The target was an archaeal PRC-barrel domain-containing protein.

Target sequence: MTTIESKALLTRNVVSDRGTVIGKLVDLSLETRSGKITMLVVKPSNEVDVRLFKTNDFGEIYIPFNAVKAIKDVIIVNETGLPRA

Starting nanobody binder, numbered sequentially along the chain: DVQLVESGGGLVQPGGSLRLSCAASGFTSNTLTLGWFRQAPGKEREFIGAIGLVSGKTYYAVSEKGRFTISRDNSKNTLYLQMNSLRPEDTAVYYCAAERVSESGYPSSSNYYYWGQGTLVTVSS

Folding the sequences together gives this model.
């Protein structure tokens, strides 16, 4: 699983595999035993209609880590794995 | 398991200030934020605000008018609530809580699973 320190990922852009800029990573959660990233918290971009996604009370999108395709300069997610409202 | 112990409650005069502490231990998996709630007698529990454990990002309820500040001391694993300009209507039991994020059935706007016992704040002359 990922070995990247969690804080190093903060502020990276999150983009879909279809080219949509989803937003910017603002937080994440880890499973303590494995150190595995389980969830991303993303501040949505202007390209995303937040009404189509499930959000917290502050308008941030939660993306399960199993939707992540790659972690590079940006975080690439499968668009079909994104949560829907 | 996450254990949360609040302290710092007590009697304070209107206009006064008080700092509450929450000693947090046993952080395990899937904890995203630590939050403060309060409940006055006969009322529903009210969200005050939260702080992200990894990011340190703070969140405050829309009704918050800037009198309360949330902070965290990572070296002591302690969450704080600084309350200023206290009013009688701030009288309540104040709770520290930890948000657990479930991988299935997410997202939910109310995922606070672990709670402290609470600390009573009384604002009265």
């Amino acid at each position: 699983m990922t070995t990247i320190e969690s804080k190093a990922l903060l502020t990276r852009n999150v983009v879909s595999d279809r080219g949509t800029v989803i937003g910017k990573l603002v937080d994440l959660s880890l499973e303590t035993r494995s150190g595995k990233i389980t969830m991303l918290v993303v501040k949505p971009s202007n390209e995303v209609d937040v009404r189509l996604f499930k959000t917290n009370d502050f308008g941030e999108i939660y993306i399960p880590f199993n939707a992540v395709k790659a972690i590079k300069d940006v975080i690439i997610v499968n668009e079909t794995g994104l949560p829907r409202a | 398991d996450v254990q949360l112990v609040e302290s710092g409650g007590g009697l304070v005069q209107p206009g006064g200030s008080l700092r509450l502490s929450c000693a947090a231990s046993g952080f395990t998996s899937n904890t995203l934020t630590l939050g403060w709630f309060r409940q006055a007698p006969g009322k529903e529990r009210e969200f005050i605000g939260a702080i992200g454990l990894v990011s340190g990002k703070t969140y405050y309820a829309v009704s918050e008018k800037g009198r309360f500040t949330i902070s965290r001391d990572n070296s002591k694993n302690t969450l704080y609530l600084q309350m200023n300009s206290l009013r009688p209507e701030d009288t309540a039991v104040y709770y520290c809580a930890a948000e657990r994020v479930s991988e299935s059935g997410y997202p939910s706007s109310s995922n606070y699973y672990y709670w402290g016992q609470g600390t009573l704040v009384t604002v009265s002359s």

All structures and outcomes described here were predicted computationally, and none was verified by experiment.

## Variant 1: Thr28Val

The binder substitution Thr28Val was predicted to strengthen binding. In CDR1, Thr28 had hydrogen-bonded through its backbone to target Thr32, which valine only grazed. However, binder Ser29 gained a hydrogen bond to that threonine's backbone, and binder Val54 gained packing against target Leu30, so the benefit may have been indirect. This variant became the template, the best design so far and the basis for comparison.

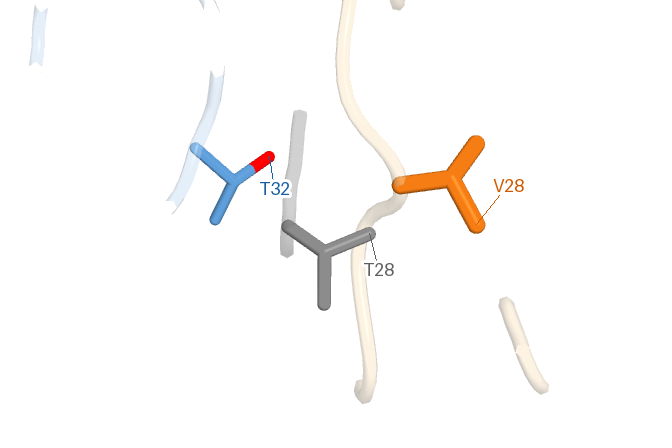
Thr28Val beside target Thr32, with the old side chain gray, the new one orange and the target blue. Each close-up shows one of several predicted models, with close polar atoms joined by dashes; the discussion ignores those that don't recur across predictions.

## Variant 2: Thr31Ile

With Thr31Ile, predicted binding stayed about level. Either side chain at this CDR1 position only brushed target Ser29, so the added hydrophobic surface probably had little to pack against. Binder Ser29 lost its hydrogen bond to the backbone of target Thr32 at no evident cost. The template was kept.

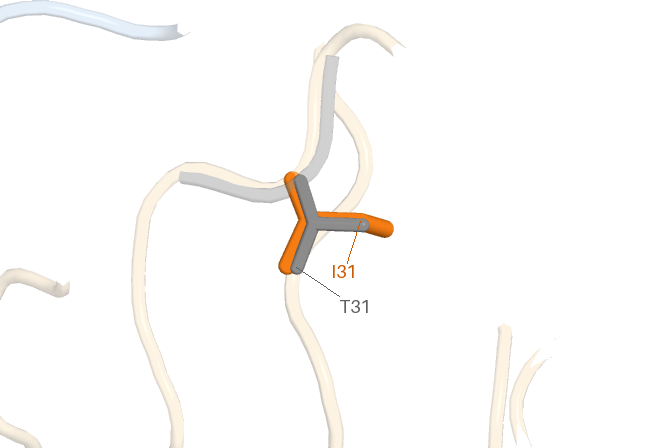
Thr31Ile, with no target residue near enough to draw.

## Variant 3: Leu32Thr and Val54Pro

The Leu32Thr and Val54Pro variant was modelled as associating less readily than the template and was set aside. Leu32 in CDR1 had packed against target Ser29, Val41 and Tyr62, and Val54 in CDR2 against target Leu28 and Leu30. The variant could not be placed reliably. Threonine is smaller and more polar than leucine, and proline restricts the backbone, so either could have disturbed this largely hydrophobic packing.

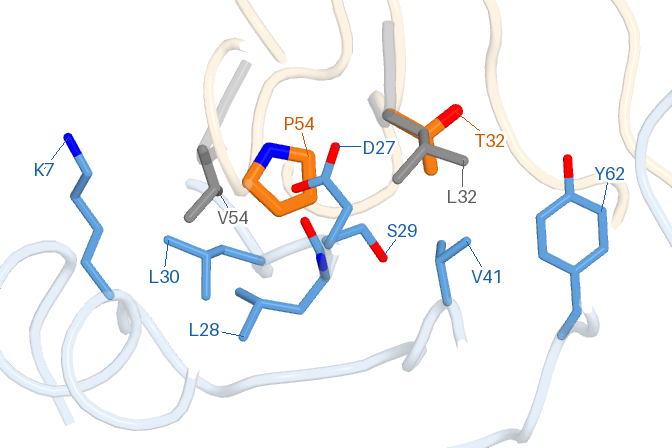
Leu32Thr and Val54Pro laid onto the template's pose, near target Leu28, Leu30, Val41 and Tyr62.

## Variant 4: Tyr59Asp and Tyr106Arg

Compared with the template, the Tyr59Asp and Tyr106Arg variant was expected to bind far more weakly, and it was dropped. Tyr59 in CDR2 had rested against target Phe58 and Glu60, hydrogen-bonding to the latter, while Tyr106 in CDR3 had lain against target Lys54 and Pro83. No dependable structure emerged. Both substitutions removed an aromatic ring and may have added repulsion, aspartate with target Glu60 and arginine with target Lys54.

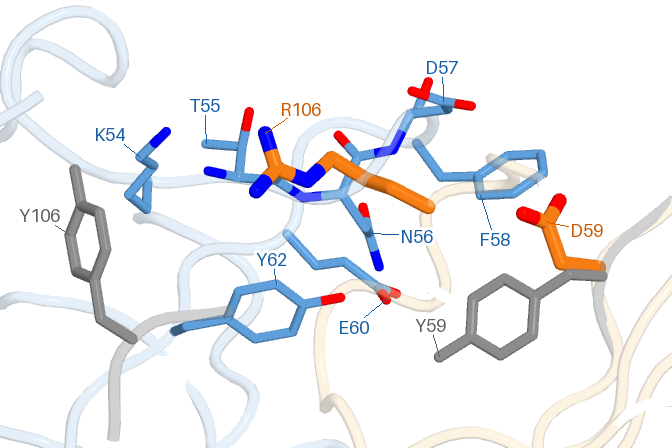
Tyr59Asp and Tyr106Arg laid onto the template's pose, near target Lys54, Phe58 and Glu60.

## Variant 5: Phe27His

Phe27His was predicted to leave the binder about as able to bind as before. In CDR1, phenylalanine had lightly touched target Thr32, and histidine made similarly slight contact with target Thr32 and Arg33. This seemingly peripheral position accepted either ring, and the template was unchanged.

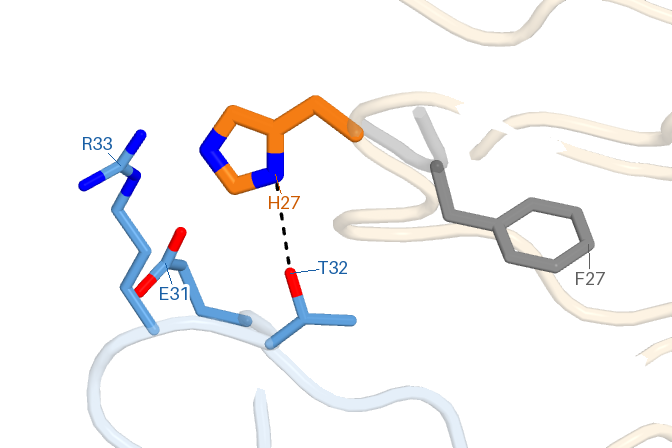
Phe27His beside target Glu31, Thr32 and Arg33.

## Variant 6: Lys57Tyr and Asn111Val

Taken together, Lys57Tyr and Asn111Val appeared in the model to disfavor binding, and neither was kept. Lys57 in CDR2 had formed a salt bridge with target Glu60, whereas Asn111 in CDR3 had no consistent partner. Losing the charge pair was a plausible cause, but the variant's placement was uncertain, and an effect of valine on CDR3 could not be excluded.

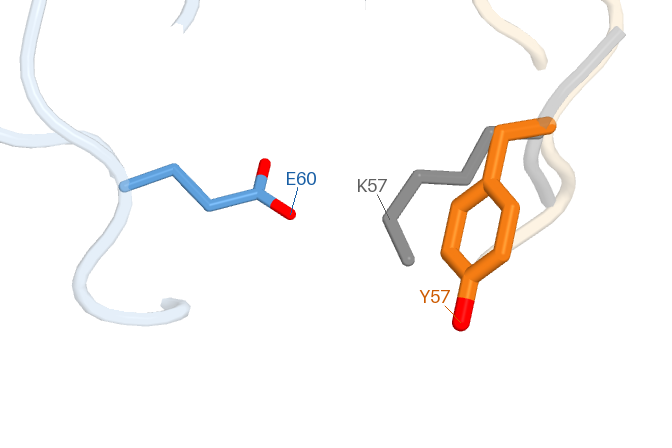
Lys57Tyr laid onto the template's pose, beside target Glu60.

## Variant 7: Pro107Gly and Ser108Pro

Pro107Gly with Ser108Pro was predicted to leave binding essentially unchanged. In CDR3, Pro107 had packed against target Tyr62. Glycine instead formed backbone-to-backbone hydrogen bonds with target Phe53 and Thr55, and the previously unengaged position 108 grazed target Thr55. Binder Ser104 and Ser109 also engaged this stretch, while binder Tyr106 left target Lys54. The loop apparently exchanged one set of contacts for another of similar worth, and the template stood.

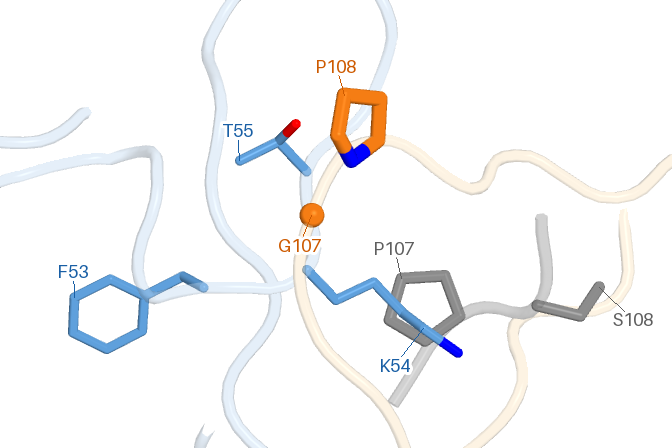
Pro107Gly and Ser108Pro near target Phe53, Lys54 and Thr55, with the template laid onto the new pose.

## Variant 8: Gly105Trp

Given Gly105Trp, computed binding remained roughly level. This CDR3 glycine had scarcely reached target Met39 and Pro64, whereas tryptophan packed against target Pro64 and Pro83, as aromatic rings often do with prolines. Binder Phe27 also settled against target Arg33. These gains may have been offset, since binder Ser29 lost contacts with target Glu31 and Thr32, and binder Pro107 left target Tyr62. The substitution was not adopted.

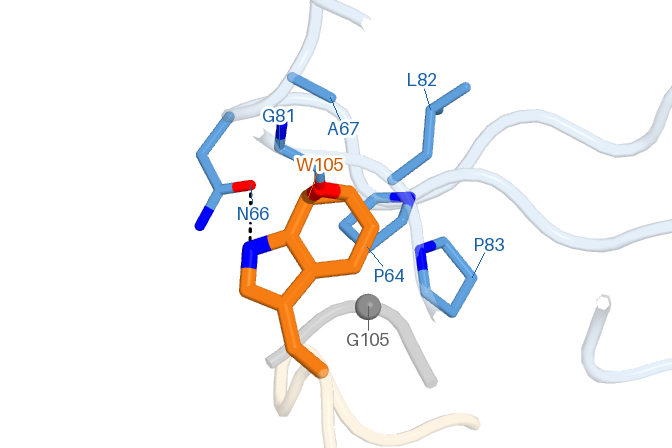
Gly105Trp near target Pro64 and Pro83, with the template laid onto the new pose.

## Variant 9: Ser29Phe and Asn30His

The Ser29Phe and Asn30His variant was predicted to associate less readily than the template and was discarded. In CDR1, phenylalanine kept serine's packing against target Glu31 but lacked the hydroxyl that had bonded to the backbone of target Thr32. Histidine preserved asparagine's contacts with target Thr38 and added packing against Glu31, yet the backbone-to-backbone bond with target Leu30 disappeared. The lost hydrogen bonds probably mattered, though neither substitution was tested alone.

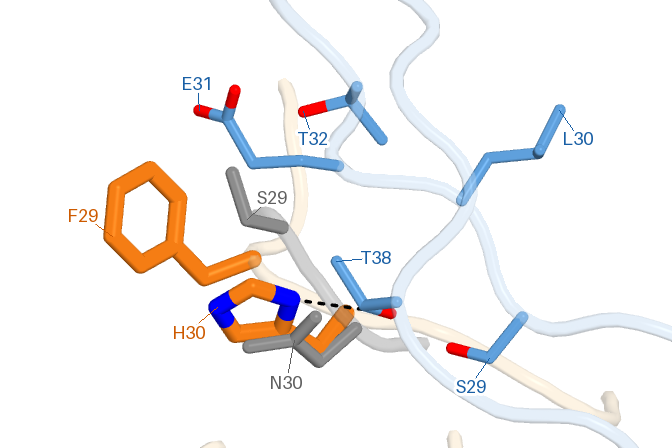
Ser29Phe and Asn30His beside target Leu30, Glu31, Thr32 and Thr38.

## Variant 10: Val54Ser and Gly105Ser

Against the template, the Val54Ser and Gly105Ser variant was computed to bind much more weakly and was not retained. Binder Val54 had nestled against target Leu28 and Leu30, while binder Gly105 had only skimmed target Met39 and Pro64. The new contacts could not be determined. A small polar serine would suit the leucines poorly, although the loss of glycine's flexibility might also have contributed.

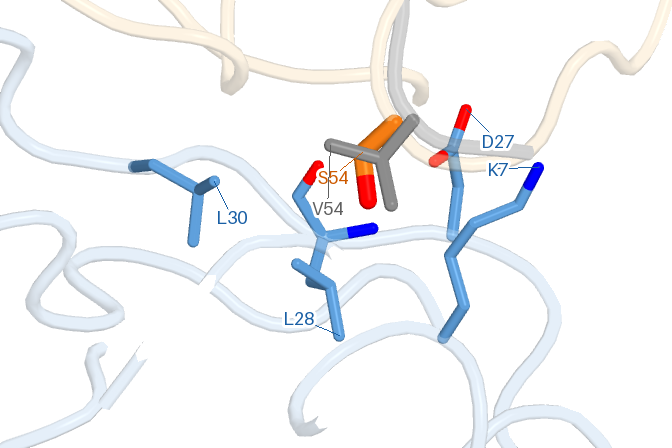
Val54Ser laid onto the template's pose, near target Lys7, Asp27, Leu28 and Leu30.

## Variant 11: Ser108Pro

Ser108Pro was expected to leave the binder better able to bind. Serine had made no lasting contact, but proline packed against target Met39, Pro64 and Pro83, a nonpolar patch suited to its ring. Binder Leu32, Glu103 and Pro107 gained packing against target Asp27, Thr38 and Pro83, respectively, while binder Tyr106 left target Lys54 and binder Pro107 left target Tyr62.

The same substitution had brought no gain alongside Pro107Gly, suggesting that the neighboring proline helped position it. This variant became the template.

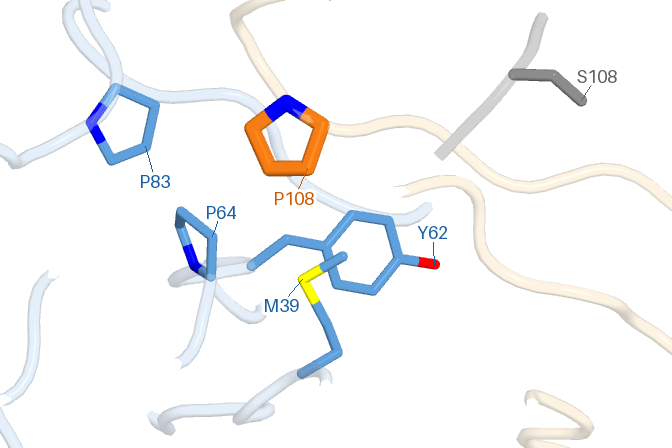
Ser108Pro near target Met39, Tyr62, Pro64 and Pro83, with the earlier binder laid onto the new pose.

## Variant 12: Gly52Glu and Pro107Ile

As a pair, Gly52Glu and Pro107Ile appeared in the model to disfavor binding strongly, so the template stayed. Gly52 in CDR2 had lain just within reach of target Asp27, and binder Pro107 had packed against target Lys54 and Pro83. No trustworthy arrangement was found for the variant. Glutamate may have brought bulk and negative charge too near the aspartate, while isoleucine may have loosened CDR3.

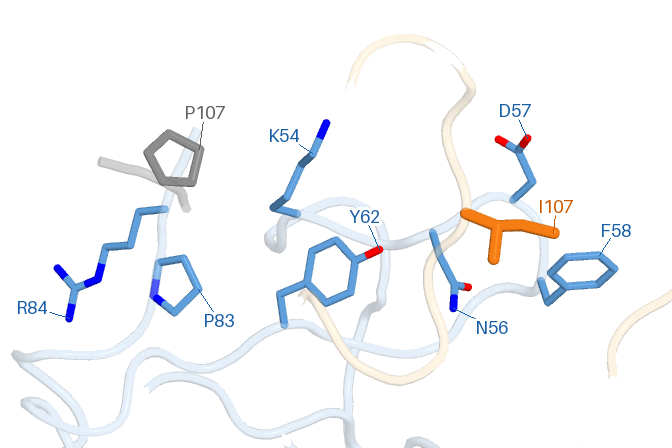
Pro107Ile laid onto the template's pose, near target Lys54, Tyr62 and Pro83.

## Variant 13: Thr31Ile and Glu103Asn

Thr31Ile with Glu103Asn was predicted to strengthen binding. Binder position 31 still only brushed target Ser29, while position 103 in CDR3 moved its packing from target Thr38 to Pro64. Hydrogen bonds appeared between the backbone of binder Val28 and target Thr32, and between binder Tyr106 and the backbone of target Arg84.

Thr31Ile alone had been neutral, which pointed toward the shorter, uncharged asparagine, although that test had used an earlier template. Both substitutions entered the new template.

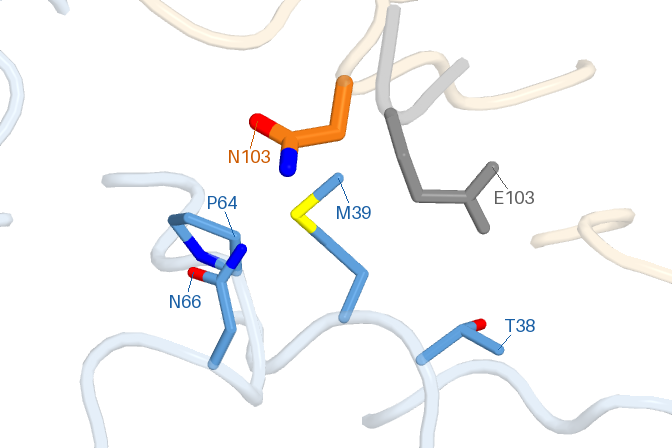
Glu103Asn beside target Thr38, Met39, Pro64 and Asn66.

## Variant 14: Leu53Phe

With Leu53Phe, predicted binding dropped sharply, and leucine was retained. Both side chains at this CDR2 position made only glancing contact with target Asp27, so the direct contacts did not explain the loss. Elsewhere, binder Leu32 shifted from target Asp27 to Ser29, binder Asn103 left target Pro64, and binder Tyr106 lost its bond to target Arg84. The larger ring may have disturbed how the loops sat together.

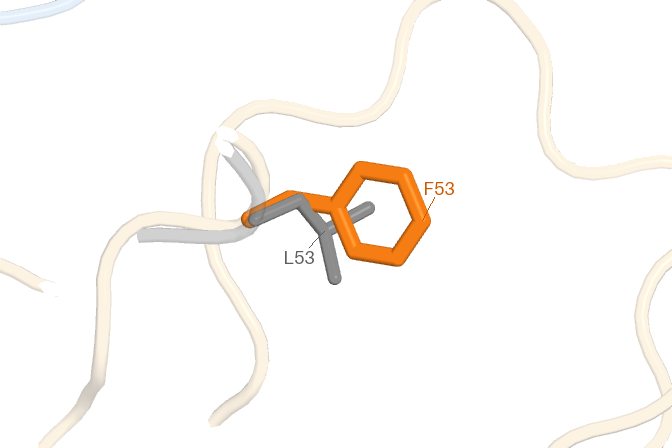
Leu53Phe, with no target residue near enough to draw.

## Variant 15: Phe27Thr and Ser109Tyr

The Phe27Thr and Ser109Tyr variant was modelled as associating about as readily as the template, which was kept. Binder Phe27 had packed against target Arg33, whereas threonine only grazed target Thr32. In CDR3, position 109 traded a light touch on target Tyr62 for others on Met39 and Lys54.

Binder Lys57 regained its salt bridge with target Glu60, and binder Pro108 reached target Lys54. These gains perhaps balanced the contacts lost by binder Val28, Val54 and Asn103.

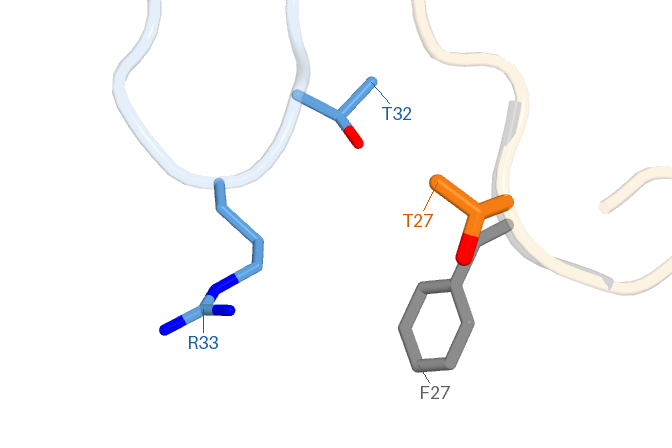
Phe27Thr beside target Thr32 and Arg33.

## Variant 16: Ile31Asp and Tyr59His

Relative to the template, the Ile31Asp and Tyr59His variant was predicted to bind far more weakly and was set aside. Binder Ile31 had hardly touched target Ser29, but binder Tyr59 had packed against target Phe58 and Glu60 and hydrogen-bonded to the glutamate. The variant's binding geometry remained unresolved. Histidine may have been too short to replace tyrosine, or aspartate may have been unwelcome near the target's acidic residues.

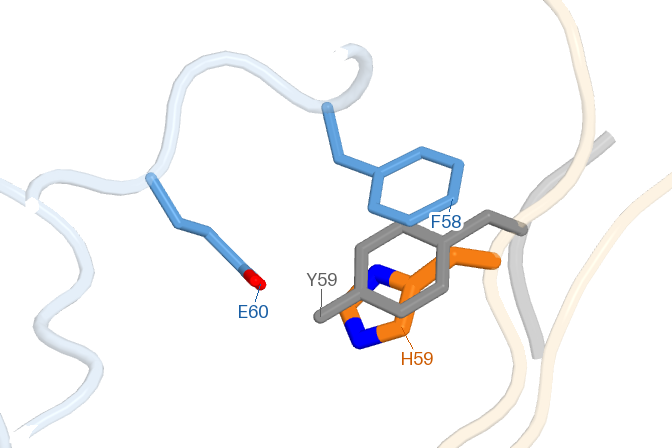
Tyr59His laid onto the template's pose, beside target Phe58 and Glu60.

## Variant 17: Ser55Lys

Ser55Lys was expected to leave the binder much less able to bind. Ser55 in CDR2 had packed against target Asp27 and hydrogen-bonded to it through both backbone and side chain. Lysine kept only the packing, and the binder shifted. Its Val28 and Asn30 gained contacts, but its Leu32 left target Tyr62, and its Phe47 and Tyr59 left target Phe58. A complementary charge apparently could not replace the close fit of a small hydroxyl side chain, and serine was retained.

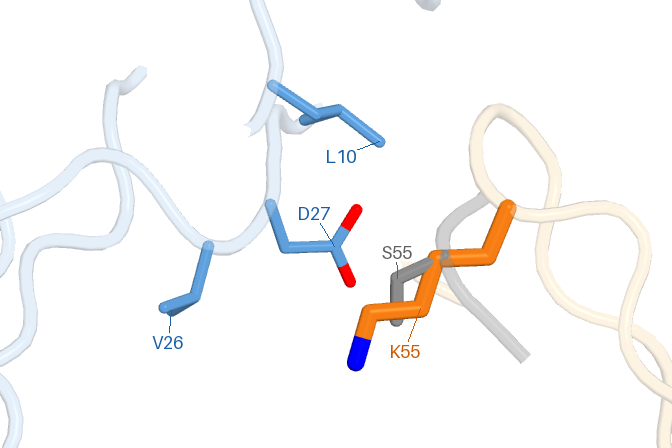
Ser55Lys beside target Leu10, Val26 and Asp27.

## The resulting design and the target's preferences

The best design of the series carried Thr28Val, Thr31Ile, Glu103Asn and Ser108Pro. It was predicted to bind far better than the starting nanobody, with moderate confidence in the modelled interface.

Final sequence: DVQLVESGGGLVQPGGSLRLSCAASGFVSNILTLGWFRQAPGKEREFIGAIGLVSGKTYYAVSEKGRFTISRDNSKNTLYLQMNSLRPEDTAVYYCAAERVSNSGYPPSSNYYYWGQGTLVTVSS

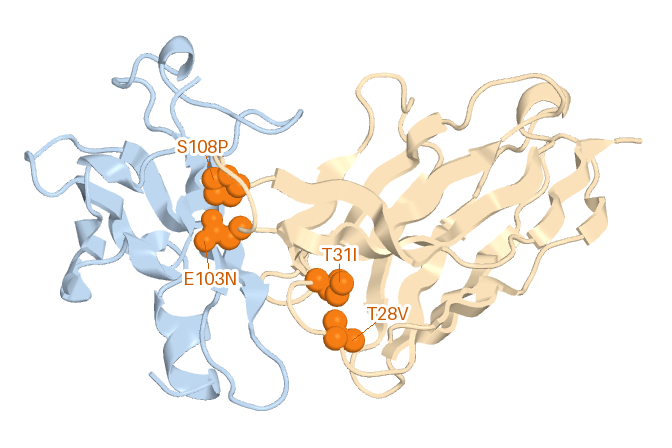
The final complex, with the target pale blue, the binder pale orange and the substituted side chains as orange spheres.

In CDR1, the predictions favored small polar residues, with binder Ser29 and Asn30 hydrogen-bonding to target Leu30, Thr32 and Thr38, and a hydrophobic binder Leu32 against target Val41 and Tyr62. Valine was preferred to threonine at binder position 28, while position 27 was tolerant.

In CDR2, they favored a nonpolar Val54 against target Leu28 and Leu30, a small hydrogen-bonding Ser55 at target Asp27, and an aromatic Tyr59 at target Phe58 and Glu60, supported by framework Phe47. In CDR3, they favored rigid prolines at 107 and 108 over target Met39, Pro64 and Pro83, alongside an aromatic Tyr106 and probably a neutral Asn103.

The predictions argued most directly against phenylalanine at binder position 53 and lysine at 55. Paired substitutions also suggested avoiding bulky rings at 29 and 30, polar replacements at 32 and 54, the loss of Lys57 or Tyr59, and acidic side chains facing target Asp27 or Glu60.